Researcher: A lone tryptophan sits in a loop at this site on ADP-ribose pyrophosphatase from Actinomycetes, beside a helix of alanines, arginines and glutamates.

The target sequence is: MRDGAIRQLSTRVAYETPSIRVREDEVLWPNGDRGVYSVVERDDYALVLPRERGGFWLVEQFRYPVGRRAWEFPAGAWPHGSAGGTSEALARAELREETGLRAGRLTHLGRLAEAYGFVAKSVDVFLAEELAHGAHEREATEQDMRQQWFSDDEVAAMVRSGAIVETAALAALTLFWVERAATL

The starting design, a 70-residue minibinder, is: MEEIGKILKDPELSDEALEEGIENLHILSDDIYKSGLGEIDGYEIDEVFDVLNEVYDYRRERKERQEREQ

Structure prediction before any mutation:
């Protein structure tokens, strides 16, 4: 059976820095026509929902591309040049680095794609429970980051008001809420 | 790394020694992460977290058993 795939005929790097890579591919559409597809490549990352006491720990930082501060969940990719590891190891490392939290239980909720019409980047979403608190180890770019616990009602209000707007954060909450409903 | 997991899942180990062992594994994982090399002394970060997961499962089962016996 034909799967409707678009075939890559050739590729070139159109733009590259240490943080972002843009390629332009010559492609063959399923109907046999040739075209160009531009793809933005970014590192995959992990996102963690740190949960206790009927609520979540969130972090807040300034987001340069949108020019404002926003409440998010702890998240990140392996440091540039590191040997890396599994997405679970990344989730635990990023949770500890940004919040100082250690999870006794870490559950994979799902793998999401971001802006997949033109971005090659995935997010693994984890629920972190049985939390223990310790010192955080934030990077230089994260020095203005704040952290705060919010109840479920407060998080819902933040979603309604636009205090939480990052799409991966909203999608992660959706995965959590769906999982919770399925386990009743 | 496997041997450390066996030591920490010893039923004769005190609660304090178990918690100290868990914290030491977190410290090791943090050191590996900061190094950027993916390992220290042959212990890879994924291996450390695999053992942590096993030890956390054991600790949970141990606590549940203790609560049933009270």
């Amino acid at each position: 059976m034909r799967d409707g795939a678009i075939r890559q005929l050739s590729t070139r790097v159109a733009y590259e820095t240490p943080s972002i890579r843009v390629r332009e591919d010559e492609v063959l559409w399923p109907n046999g026509d040739r075209g160009v597809y531009s793809v933005v490549e970014r590192d995959d990352y992990a996102l963690v929902l740190p949960r206790e006491r009927g609520g979540f720990w969130l972090v807040e930082q300034f987001r340069y591309p949108v020019g404002r501060r926003a409440w998010e969940f702890p998240a990140g990719a392996w440091p540039h040049g590191s040997a890396g590891g599994t997405s679970e190891a990344l989730a635990r490392a990023e949770l500890r680095e940004e919040t100082g939290l250690r999870a006794g239980r870490l559950t994979h909720l799902g793998r999401l794609a971001e802006a997949y019409g033109f971005v090659a980047k995935s997010v693994d979403v984890f629920l972190a429970e049985e939390l223990a608190h310790g010192a955080h180890e934030r990077e230089a770019t994260e020095q203005d980051m704040r952290q705060q616990w919010f109840s479920d009602d407060e998080v819902a209000a933040m979603v309604r008001s636009g205090a939480i707007v990052e799409t991966a954060a909203l999608a992660a909450l959706t995965l959590f809420w769906v999982e919770r409903a399925a386990t009743l | 790394m496997e041997e450390i997991g066996k030591i920490l899942k010893d039923p004769e180990l005190s609660d304090e020694a178990l918690e100290e062992g868990i914290e030491n594994l977190h410290i090791l994982s943090d050191d590996i992460y900061k190094s950027g090399l993916g390992e220290i002394d042959g212990y890879e970060i994924d291996e450390v977290f695999d053992v942590l997961n096993e030890v956390y499962d054991y600790r949970r089962e141990r606590k549940e058993r203790q609560e049933r016996e009270q």

How do they meet?

Modeller: Every structure and binding effect here is computed rather than measured. Binder helix 2 runs from target R102, past R96, to the tryptophan, W78. The following binder loop touches target A83, and helix 3 stretches from target W78, past E88 and R92, to the strand around G104.

Researcher: What does E23M+D30E+I45L do to the binder?

Modeller: It gives a predicted loss. Binder E23 and D30, in helix 2, form salt bridges with target R102 and R96 respectively, and I45 in helix 3 rests against target W78. Methionine removes a charge, while the other substitutions alter reach and branching. The variant has no reliable pose, so its contacts are unknown.

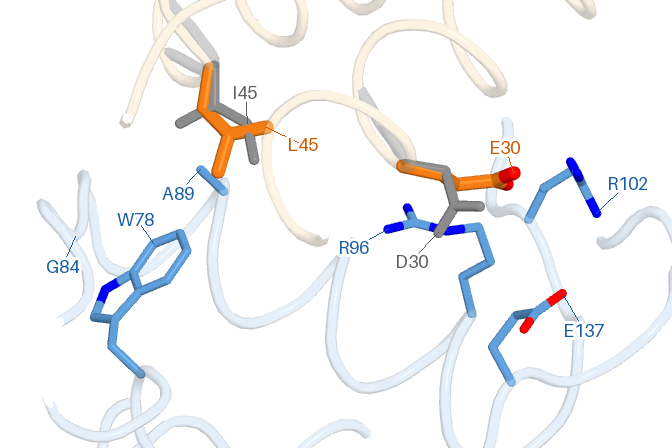
D30E+I45L laid onto the earlier pose near target W78 and R96, with old side chains gray, new ones orange and target residues blue. Here and below, any dashes link polar atoms that lie close in one sampled model; the discussion ignores those that don't recur across predictions.

Researcher: How about G36L+D46I+F49Q?

Modeller: Computed binding goes down. Binder G36, in the loop, makes a backbone-to-backbone hydrogen bond with target A83. In helix 3, D46 hydrogen-bonds to the side chain and backbone of target T86, and F49 lies against target A89 and R92. Isoleucine's side chain cannot replace aspartate's hydrogen bonds, which may contribute, but the variant's placement is too uncertain to tell.

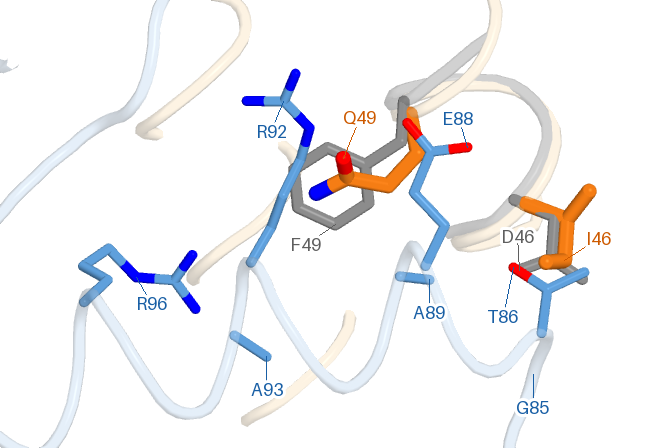
D46I+F49Q overlaid on the earlier pose, beside target T86, A89 and R92.

Researcher: And D30S+I45E?

Modeller: That pair is predicted to bind worse, with no dependable pose. Serine lacks the charge that pairs binder D30 with target R96, and glutamate puts a charge where binder I45 offers target W78 a nonpolar surface. Either could be costly.

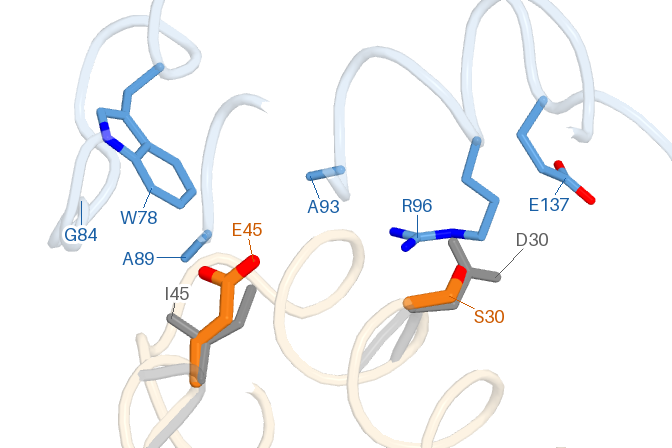
D30S+I45E placed on the earlier pose, with target W78, R96 and E137.

Researcher: What happens with Y33M+G36W?

Modeller: Predicted affinity falls. Binder Y33, in helix 2, nestles against target W78, P79, A93 and E97 and hydrogen-bonds to E94 and E97. Methionine has neither its ring nor its hydroxyl, and tryptophan may strain the binder loop where glycine approaches target A83. The new contacts are unresolved.

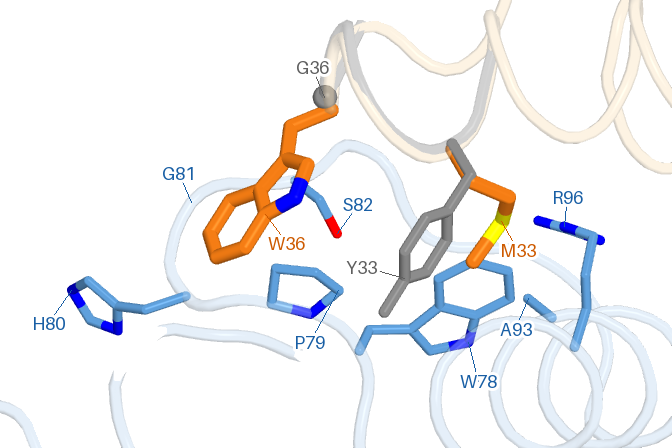
Y33M+G36W superimposed on the earlier pose, near target W78, P79, S82 and A93.

Researcher: What about Y33N+F49W?

Modeller: It is computed to be unfavorable, so the start remains the working design. Asparagine is probably too short to span the target surface that binder Y33 covers, and tryptophan needs more room than F49 beside target A89 and R92. Without a trustworthy pose, both explanations are tentative.

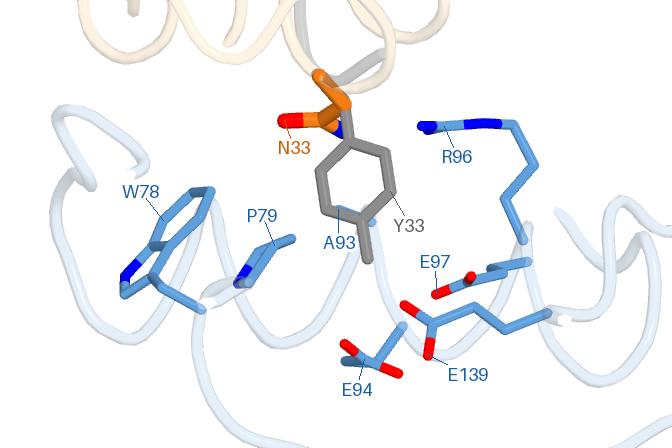
Y33N laid onto the earlier pose, among target W78, P79, E94 and E97.

Researcher: How does H26N+S29F fare?

Modeller: It brings a large predicted gain and becomes the working design. Both positions are in binder helix 2. N26 leans on target R102 as histidine does. S29 has no lasting target contact, whereas F29 lies against target A89, R92 and A93. Small alanines and the hydrocarbon stem of an arginine make a good bed for a ring, so that packing plausibly helps, though neither substitution is tested alone. Binder D30 also gains a salt bridge with target R102, and binder F49 gains contact with target E88 and L106.

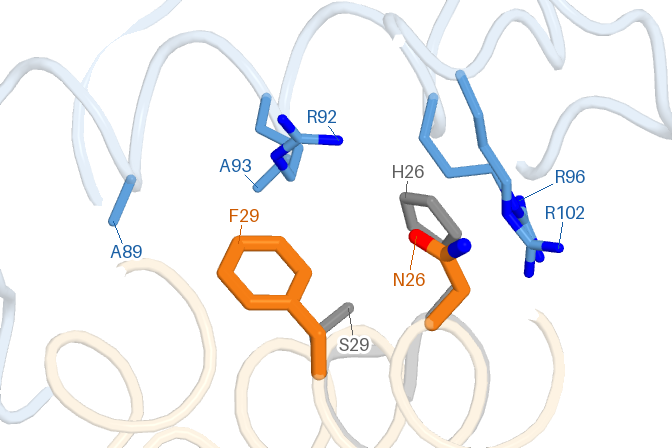
H26N+S29F with target A89, R92, A93 and R102.

Researcher: From there, what does N26E+L37K+D46Q do?

Modeller: Computed binding goes down sharply, and no clear pose emerges. In the working design, N26 touches target R102, loop residue L37 grazes target A83, and D46 holds target G85 and T86. The longer, neutral glutamine might disrupt the hydrogen bonds to T86, but the new charges at 26 and 37 could also matter.

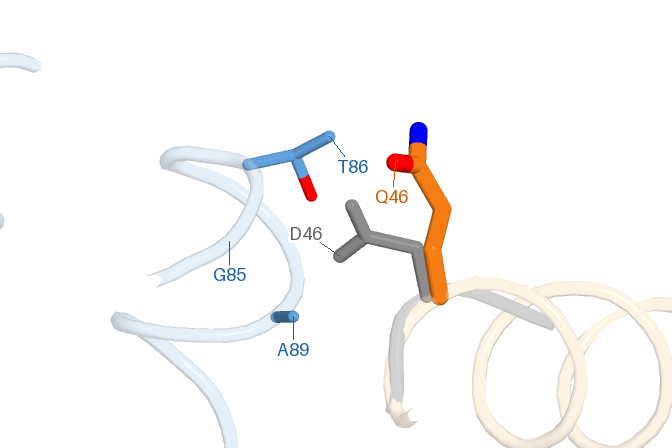
D46Q overlaid on the earlier pose, next to target G85, T86 and A89.

Researcher: And K34H+G36Y?

Modeller: The result is a large predicted loss. Histidine, mostly neutral, is a poor replacement in binder K34's salt bridge with target E137. Tyrosine may restrict the backbone shape that lets binder G36 bond to target A83. The variant cannot be placed reliably. Leucine, tryptophan and tyrosine at 36 all accompany predicted losses, though always with other substitutions.

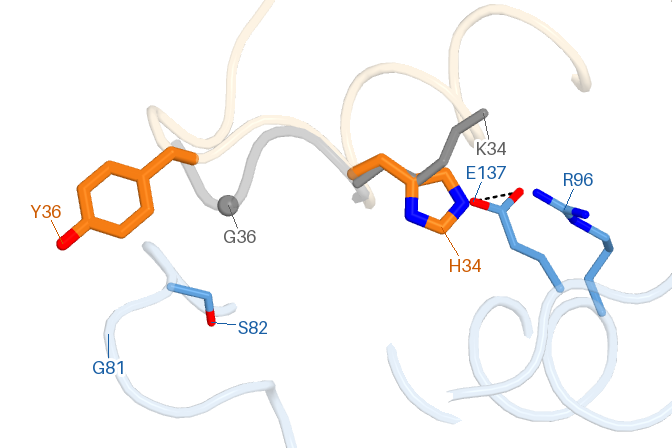
K34H+G36Y with target G81, S82, R96 and E137.

Researcher: What comes of E23Q+R60Y?

Modeller: Predicted affinity falls steeply. Binder E23 pairs with target R102. Binder R60, in helix 3, forms a salt bridge with target E130, hydrogen-bonds to the G104 backbone and lies against R105 despite their like charges. The pose becomes uncertain, possibly because both substitutions remove a charge that has a partner.

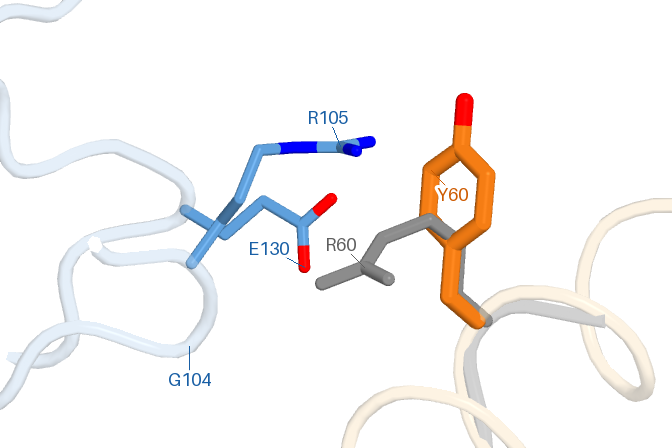
R60Y set onto the earlier pose, beside target G104, R105 and E130.

Researcher: How about N26Q+F29L?

Modeller: It is predicted to bind much worse, with no settled pose. Glutamine lengthens the amide beside target R102, and leucine replaces the flat ring on target A89, R92 and A93 with a branched group. Both keep their broad chemical character, which suggests that shape matters at one or both positions.

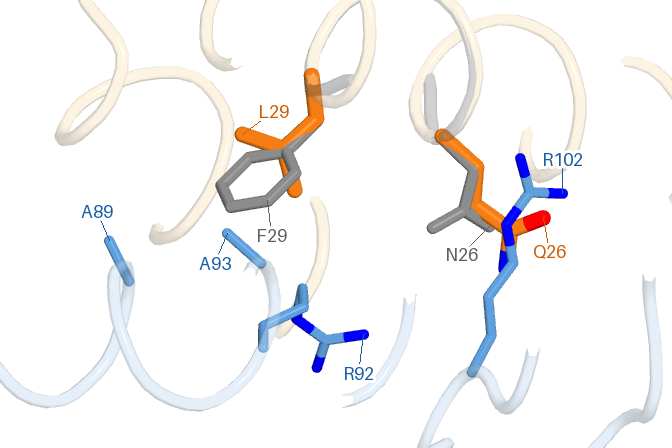
N26Q+F29L laid onto the earlier pose, with target A89, R92, A93 and R102.

Researcher: What is the effect of D30F+K63L?

Modeller: That variant is computed to be strongly unfavorable, and its contacts cannot be assigned. Binder D30 forms salt bridges with target R96 and R102, which phenylalanine cannot do. K63, in helix 3, has no steady target partner, so losing the aspartate is the likelier cause.

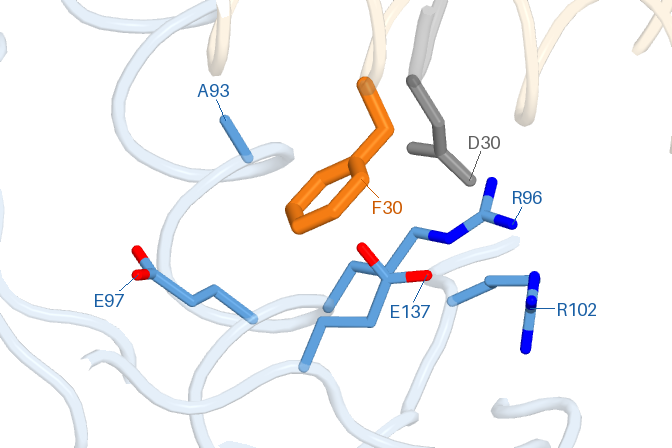
D30F among target A93, R96, E97 and R102.

Researcher: And D46E+F49R?

Modeller: Computed binding goes down, and the binder adopts a different pose. E46 has no stable contact, whereas D46 holds target G85 and T86. F49 covers target E88, A89, R92 and L106, but R49 instead touches target H108 and forms a salt bridge with E179. Repulsion from target R92, or the longer acid at 46, may disfavor the original arrangement. The working design stays as it is.

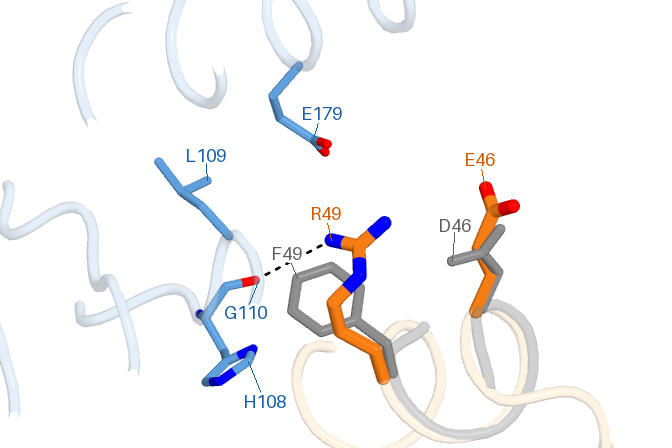
D46E+F49R near target H108 and E179, with the old binder laid onto the new pose.

Researcher: What about F49N+L52E?

Modeller: Predicted affinity rises greatly, and both helix 3 substitutions are carried forward. Binder N49 keeps contact with target A89 and trades the ring's other packing for hydrogen bonds to E88 and R92. An amide both donates and accepts, which suits a neighboring acid and base. Binder E52 rests on target R92, as leucine does, and adds a salt bridge to it. Binder N53 gains a hydrogen bond to target E88, while binder D50 comes close to that same acid. The credit cannot be divided here. An amide at 49 is also no guarantee, since glutamine there is part of an earlier predicted loss.

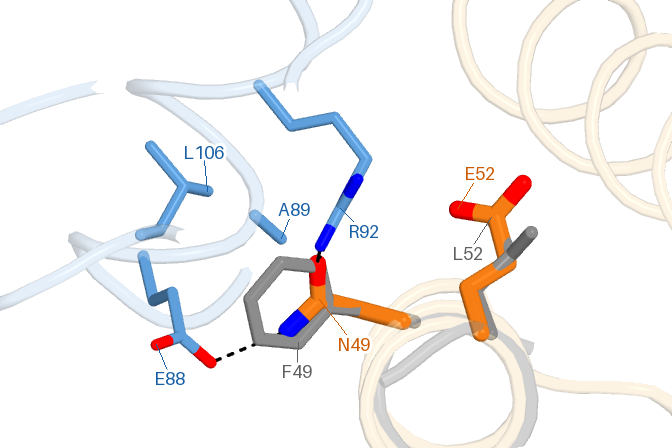
F49N+L52E with target E88, A89, R92 and L106.

Researcher: How does N53Q+R60E compare with that?

Modeller: It shows a large predicted loss. Binder N53, in helix 3, hydrogen-bonds to target E88 and R92, while Q53 keeps R92 but exchanges E88 for the G104 backbone. At binder 60, glutamate loses arginine's bond to that backbone and faces target E130 with a like charge in place of a salt bridge, a plausible penalty. Contacts shift elsewhere too. Binder N26 and F29 now touch target R96 and E52 forms a salt bridge with it, while D30 loses its packing against R96 and E52 its packing against R92.

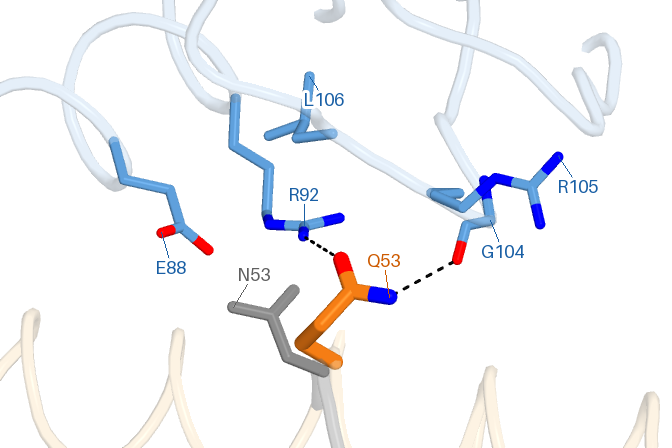
N53Q beside target E88, R92 and G104.

Researcher: What does L37K+D50E+E52L do?

Modeller: Computed binding goes up, making this the working design. Binder K37 only brushes target A83, as leucine does. D50 sits near target E88, whereas E50 has no persistent contact, which may ease repulsion. Restored L52 still lies against target R92 but gives up the salt bridge. That bridge therefore seems dispensable, hinting that N49 matters more in the earlier predicted gain. The contacts explain this result only in part.

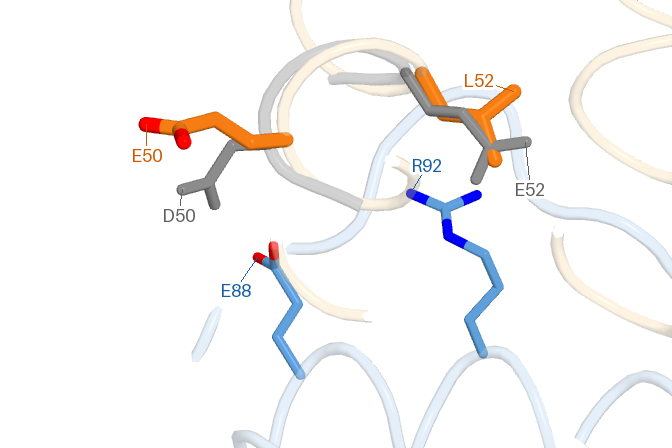
D50E+E52L with target E88 and R92.

Researcher: Which design is best overall?

Modeller: That one, which is predicted to bind far better than the start and has a confidently modelled interface. It carries H26N+S29F+L37K+F49N+D50E.

Its sequence is: MEEIGKILKDPELSDEALEEGIENLNILFDDIYKSGKGEIDGYEIDEVNEVLNEVYDYRRERKERQEREQ

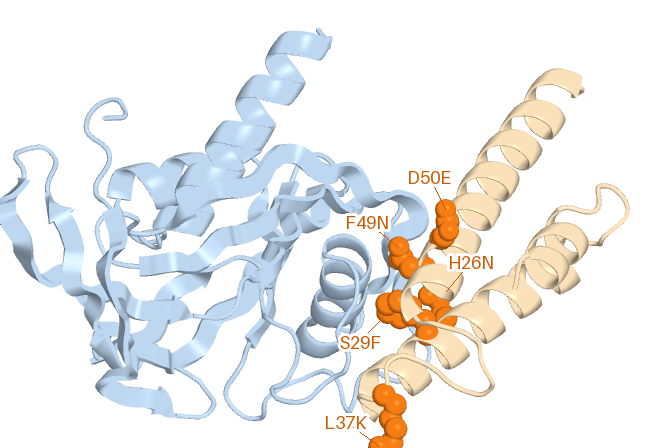
The whole final complex, with the target pale blue, the binder pale orange and side chains that differ from the start as orange spheres.

Researcher: What does this target want from a binder?

Modeller: The predictions favor rings on its nonpolar patches: binder F29 on target A89, R92 and A93, and binder Y33 against W78 and P79, with hydrogen bonds to E94 and E97. Binder I45, L52 and Y56 add packing on target W78, R92 and the A103 to G104 stretch respectively, though Y56 is never varied.

Around these, they favor matched polar groups. Binder E23 and D30 supply acids for target R102, with D30 also reaching R96 and N26 resting on R102. The short amides N49 and N53 bridge target E88 and R92. Binder D46 hydrogen-bonds to target T86, G36 meets the backbone of target A83, and R60 supplies a positive charge for target E130.

They disfavor bulk at binder 36, losing the rings at 29 and 33, removing the charges at 23 and 30, replacing D46, and placing like charges opposite target R92 or E130. Because the substitutions come in groups, each of these preferences is an inference.